The binder covered a patch of strands, loops and a short helix on an iron-binding CDGSH-type zinc finger domain protein from Thermaceae, where aromatic side chains lay among many charged ones. All structures and outcomes here were computed, and none was tested by experiment.

Target sequence: MRLRFREKGPYVLDLPEGTPFRWNGEERRLERAKLALCRCGRSREKPFCDGSHKEAGFLAEKGELEVQ

The binder was a nanobody, numbered sequentially along its chain, and it began without a reliably modelled placement on the target.

Starting sequence: QVQLVESGGGLVQAGGSLRLSCAVSGRIDHSSYHGWFRQAPGKEREFVATIRGSDGRALYADSVKGRFTISRDTAKNMVFLQMNSLKIEDTALYYCAVLSLFYYYDYDDDEEYLYWGQGTQVTVSS

Modelled complex:
């Protein structure tokens, strides 16, 4: 499982398209091979990124974490 | 399944106004971005305006700021683009598009938008 950190942007969790996930008890499936997660702390739709990092002037380096 | 249908395009003289409409059918998450992109002949598709579902904030490309206004009617599931002070360079095919917050990186990147309309033509004459 790979978690990417976008430069000045969100965490991005790489998962296969169609992967099931549960959000507040409701089951859904990914329509894309990723989930974008808030890193800046400013999203109004946490845990998901809503683009607020762009208005916040959020500064962060890119990177990635891989867990087996 | 989400479907988008644009309307309101047409021929208008420079300095004039048009209002584009986008009817959205199907279920979309309340936190989605609803936006407009445009593509002039021989050019790449470019961002125009979007409205963030989470807080209703309107966001604009620099080239249209102050002339265009994006708005929505959440009860009717519609998004509008009021275009004032139109210039010849605004001539383009205008697309309505929806971005789901689960998957996106940038609201002004057309590759992040999941659902697209067929486009409505806006032609500005001198």
């Amino acid at each position: 499982m790979r978690l990417r950190f976008r430069e000045k942007g969100p965490y991005v969790l790489d998962l296969p398209e169609g992967t099931p996930f549960r959000w507040n008890g409701e089951e859904r499936r990914l329509e894309r091979a990723k989930l974008a997660l808030c890193r800046c702390g400013r999203s109004r739709e946490k845990p998901f990124c809503d683009g607020s990092h762009k208005e916040a002037g959020f500064l962060a380096e890119k990177g990635e974490l891989e867990v087996q | 399944q989400v479907q988008l249908v644009e309307s309101g395009g047409g021929l208008v003289q420079a300095g004039g106004s048009l209002r584009l409409s986008c009817a959205v059918s199907g279920r979309i998450d309340h936190s989605s971005y609803h936006g407009w992109f445009r593509q002039a002949p021989g050019k790449e598709r470019e961002f125009v305006a979007t409205i963030r579902g989470s807080d209703g904030r309107a966001l604009y490309a620099d080239s249209v700021k102050g002339r265009f206004t994006i708005s929505r009617d959440t009860a009717k599931n519609m998004v509008f683009l009021q275009m004032n002070s139109l210039k010849i360079e605004d001539t383009a095919l205008y697309y309505c598009a929806v971005l789901s917050l689960f998957y996106y990186y940038d609201y002004d990147d057309d590759e992040e938008y999941l659902y697209w309309g067929q486009g409505t033509q806006v032609t500005v004459s001198s």

## Trial 1: L101V

L101V, in the binder's CDR3, left predicted affinity about the same. Neither leucine nor the smaller valine gave a dependable complex, so the starting design remained the running best.

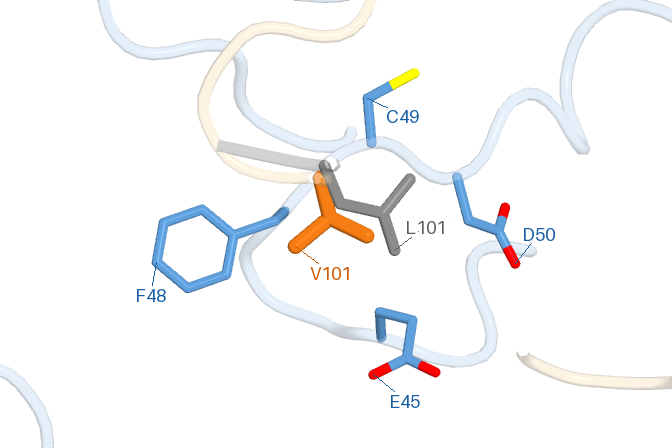
L101V near target E45, F48, C49 and D50, with the old side chain gray, the new one orange and target residues blue. The close-ups each come from a single predicted structure, whose polar contacts are dashed; only those that persist from model to model count as bonds in the text.

## Trial 2: H30N/L101V

H30N/L101V, which added a CDR1 edit, was expected to make little difference. The binder's placement stayed uncertain, leaving no contacts to compare, and neither edit was kept.

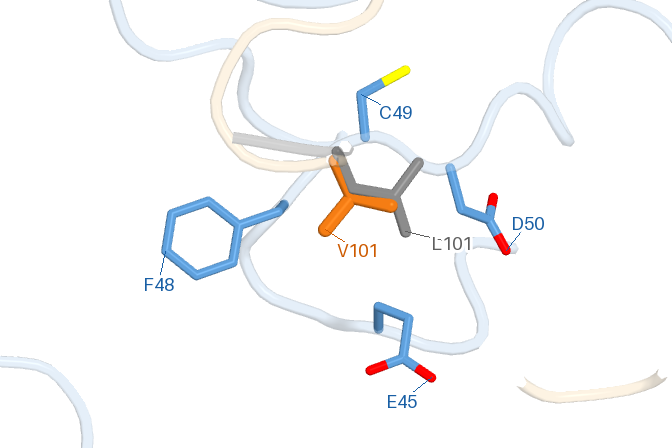
L101V with target E45, F48, C49 and D50.

## Trial 3: Y104V

Y104V in CDR3 was predicted to strengthen binding. The binder now took a defined position, with valine packed against target C49 and D50. A compact side chain probably fitted this loop better than a bulky ring. This became the running best.

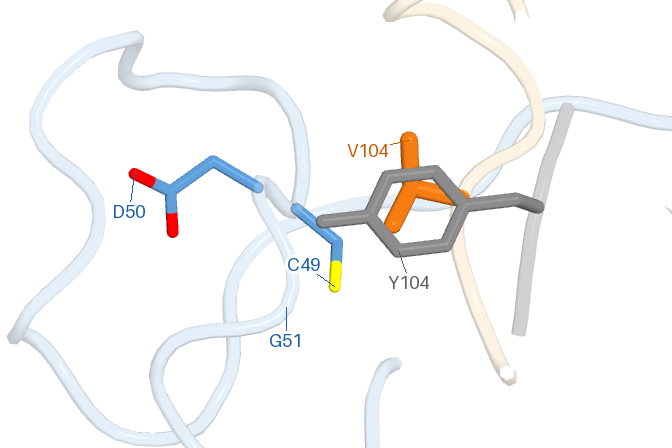
Y104V with target C49, D50 and G51.

## Trial 4: Y103E

Y103E in CDR3 was expected to hurt. The tyrosine had rested against target E31, R32 and K34 and hydrogen-bonded to the E31 backbone. With glutamate, no reliable complex emerged, suggesting that a charge could not replace the ring. The edit was dropped.

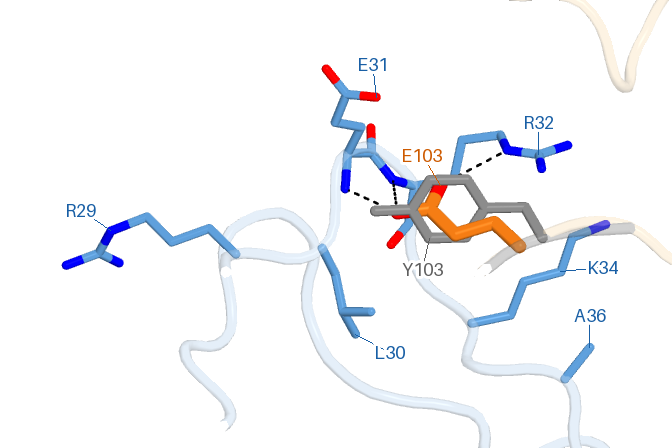
Y103E with target E31, R32, K34 and their neighbours.

## Trial 5: V104Y/E112D

With V104Y/E112D, both in CDR3, predicted affinity was lower. Binder V104 had packed against target C49 and D50, while binder E112 had made a salt bridge to target K34 and a backbone hydrogen bond to R32. The placement became uncertain again, consistent with the tyrosine's return, though the two effects were not separated. Both edits were discarded.

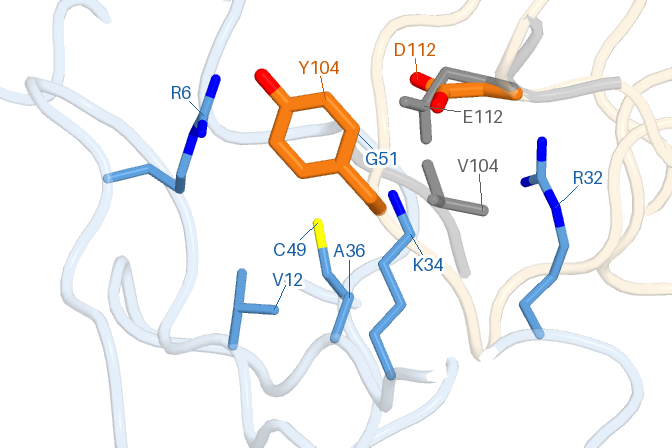
V104Y/E112D laid onto the earlier design's pose, with target residues including R32, K34 and C49.

## Trial 6: R57K

R57K in CDR2 was expected neither to help nor to hurt. Lysine lay against target E55, which arginine had only grazed, but binder R52 lost backbone partners at target D50 and G51, and binder V104 left target C49. These shifts may have cancelled, and R57 stayed.

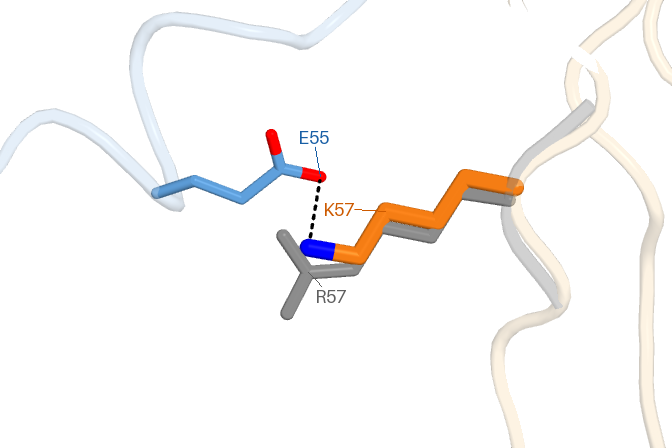
R57K with target E55.

## Trial 7: L101M

The L101M variant was predicted to bind more tightly. Leucine had touched target W23, E45 and F48, whereas methionine touched only the first two, and some contacts elsewhere disappeared. The contacts did not explain the gain, though a flexible, unbranched chain may have settled more easily here. M101 joined V104 in the running best.

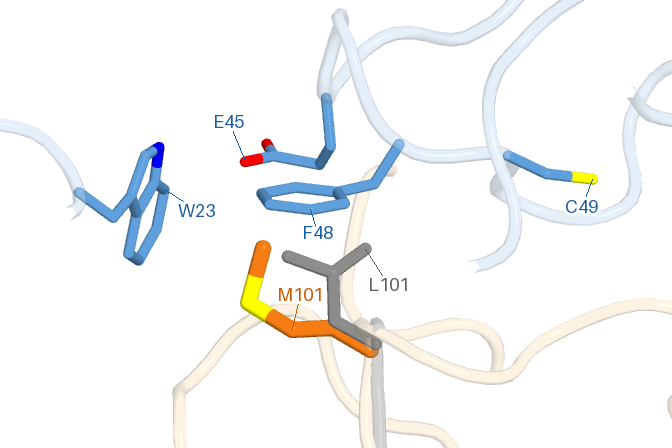
L101M with target W23, E45, F48 and C49.

## Trial 8: S54N/Y105R

S54N/Y105R was expected to be a much weaker binder. In CDR2, S54 had packed against target E45 and D50 and hydrogen-bonded to D50. In CDR3, Y105 had lain on target R6 and P10, with a backbone hydrogen bond to H53. The variant had no dependable placement. Arginine may have been repelled by target R6, but either edit could have been responsible, and neither was kept.

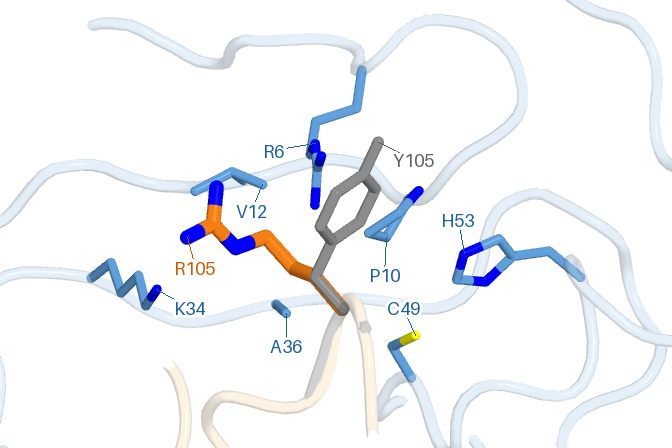
Y105R with target residues including R6, P10, K34 and H53.

## Trial 9: M101P

M101P was predicted to weaken binding. Proline gave up methionine's packing against target W23 and E45 and only brushed F48 and C49. Its short ring, which also constrains the backbone, probably could not fill the space. Methionine was retained.

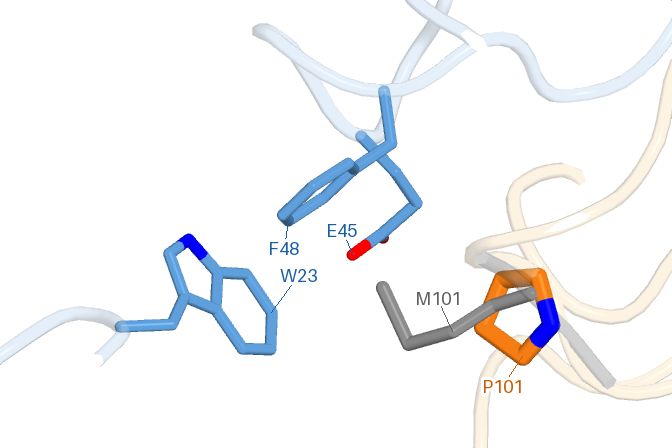
M101P with target W23, E45 and F48.

## Trial 10: F102Y

For F102Y in CDR3, predicted affinity was far lower. Phenylalanine had nestled among target F21, W23, L35 and F48, its backbone hydrogen-bonded to that of A36. Tyrosine left the complex poorly defined, perhaps because its hydroxyl suited this hydrophobic pocket badly. The running best was unchanged.

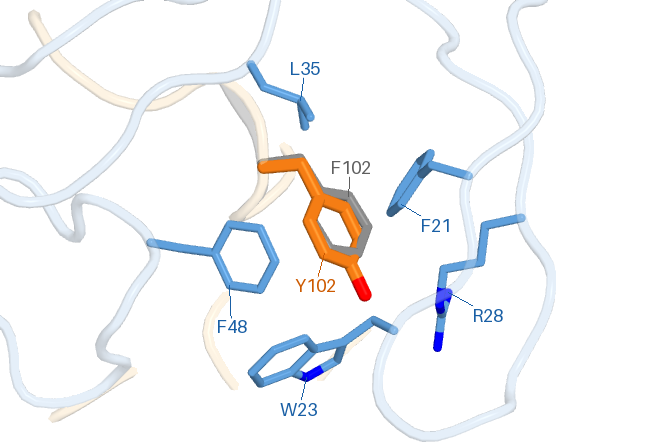
F102Y with target F21, W23, R28, L35 and F48.

## Trial 11: Y105E

Y105E was expected to help. Glutamate kept tyrosine's contact with target P10 and backbone hydrogen bond to H53, added packing against V12 and K34, and formed salt bridges with R4, R6 and K34. A negative charge seemed well matched to this basic cluster, and E105 entered the running best.

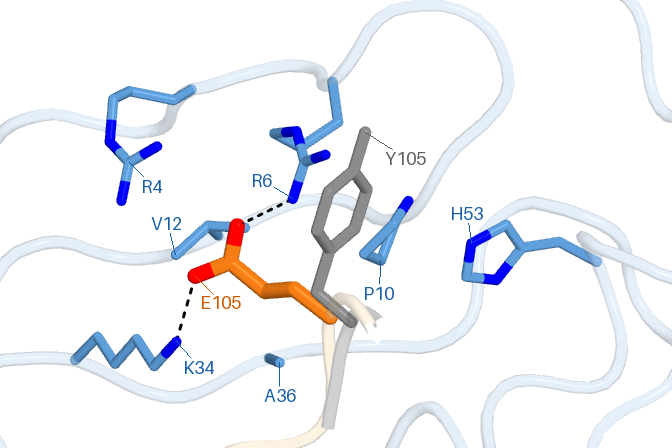
Y105E with target residues including R4, R6, P10, V12 and K34.

## Trial 12: S32G

S32G in CDR1 left predicted affinity essentially unchanged. Glycine lost serine's hydrogen bond to target E45, and binder E105 lost its bridge to target R4. Neither interaction appeared essential, but the edit was not adopted.

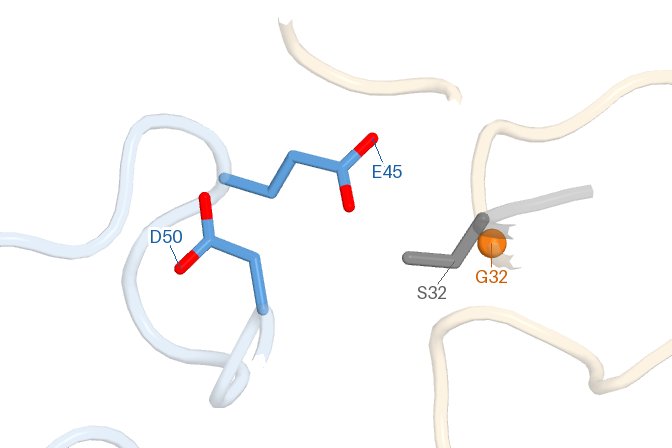
S32G with target E45 and D50.

## Trial 13: H30R/E112D

H30R/E112D was expected to be a stronger binder. Histidine had packed against target W23, whereas arginine found no lasting partner. Aspartate, like the glutamate before it, formed a salt bridge with target K34. Elsewhere, binder R27 gained a bridge to target E26 while approaching the like-charged R28, and binder S31 took over from S32 in hydrogen-bonding to target E45. A CDR1 rearrangement may have helped, but neither edit could be credited alone. Both were carried forward.

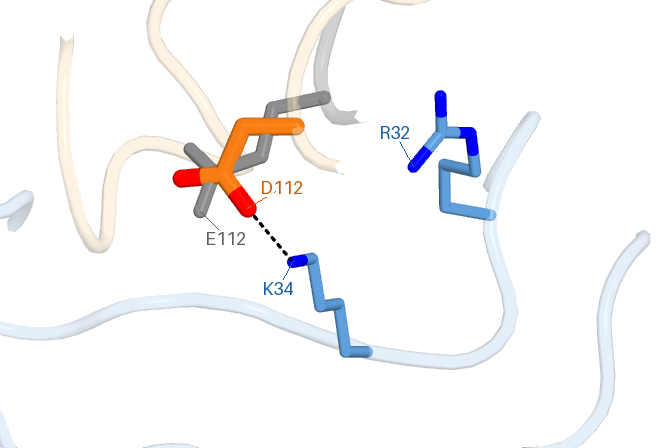
E112D with target R32 and K34.

## Trial 14: M101Y

M101Y was predicted to weaken binding sharply. Tyrosine kept contact with target E45 and reached F48, but lost W23. Proline had also lost W23, so that packing may have mattered, although the contacts hardly explained so large a drop. M101 stayed.

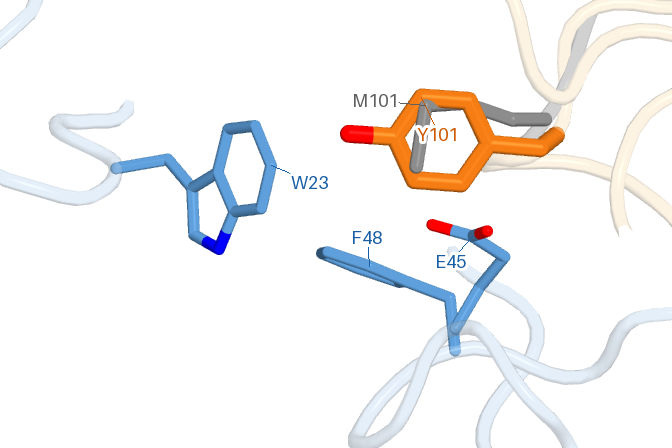
M101Y with target W23, E45 and F48.

## Trial 15: Y103R

The Y103R variant was predicted to bind far more weakly. Tyrosine's packing against target E31, R32 and K34 and its hydrogen bond gave way to an unreliable placement. With both charges now disfavored here, the ring itself seemed important, and repulsion from target R32 and K34 may have added to arginine's cost. The edit was rejected.

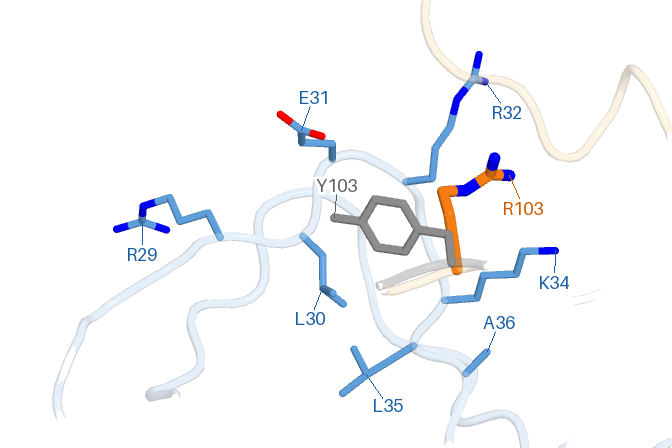
Y103R with target E31, R32, K34 and their neighbours.

## Trial 16: F102Y

F102Y, tried on the newer running best, was expected to hurt. This time the complex held. Tyrosine kept the backbone bond to target A36, hydrogen-bonded to R28 and touched L35, but it and binder M101 both lost target W23. The hydroxyl's new bond apparently did not repay the disturbed packing, so F102 remained.

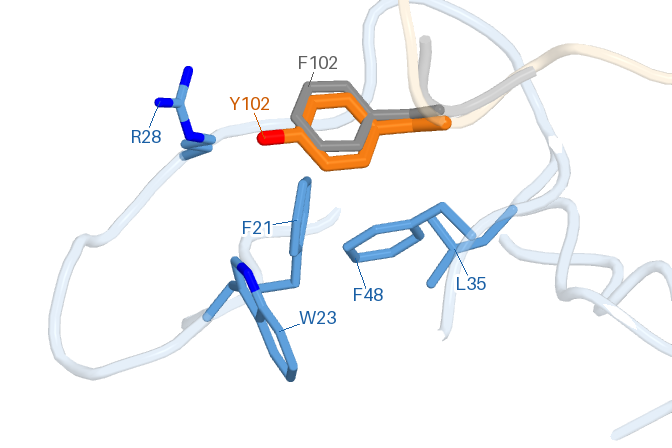
F102Y with target F21, W23, R28, L35 and F48.

## Trial 17: Y103L

With Y103L, predicted affinity was lower. Leucine still packed against target R32 and K34 but lost both the packing and the hydrogen bond at E31. A hydrophobic chain evidently did only part of tyrosine's job, and the edit was not kept.

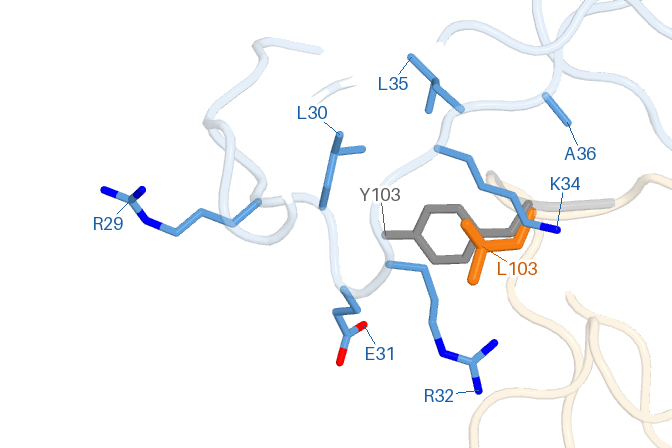
Y103L with target E31, R32, K34 and their neighbours.

## What the predictions favored

The overall best came from trial 13 and carried H30R/L101M/Y104V/Y105E/E112D. It was predicted to bind much more tightly than the start, with moderate confidence in its interface.

Final sequence: QVQLVESGGGLVQAGGSLRLSCAVSGRIDRSSYHGWFRQAPGKEREFVATIRGSDGRALYADSVKGRFTISRDTAKNMVFLQMNSLKIEDTALYYCAVLSMFYVEDYDDDEDYLYWGQGTQVTVSS

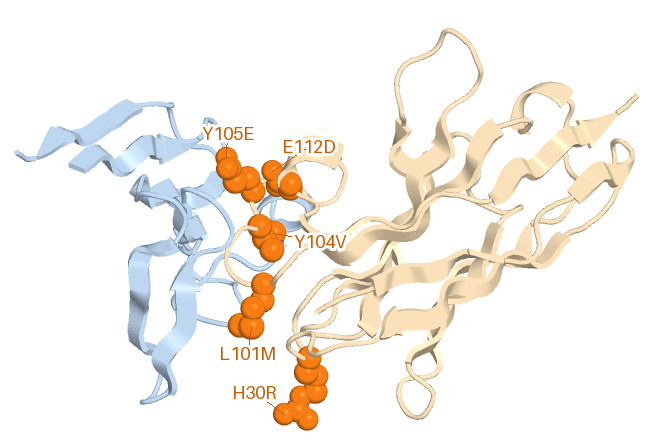
The final complex, with the target pale blue, the binder pale orange and side chains that differ from the start as orange spheres.

CDR3 carried most of the modelled interface. The predictions favored flexible methionine at binder position 101 against target W23, phenylalanine at 102 among target F21, W23 and F48, tyrosine at 103 reaching target E31, and compact valine at 104 against target C49 and D50.

Beside this core, they favored glutamate at 105, facing target R6 and K34. Binder D106, D108 and D112 also paired with basic residues, among target R6, K34 and K54, though their individual value was not isolated. CDR1 and CDR2 added polar contacts to target E45, D50 and E55, and binder positions 32 and 57 tolerated the edits tried.

The choices to avoid, by these predictions, were proline or tyrosine at 101, an added hydroxyl at 102, a charged residue or leucine at 103, tyrosine at 104 and, less certainly, arginine at 105.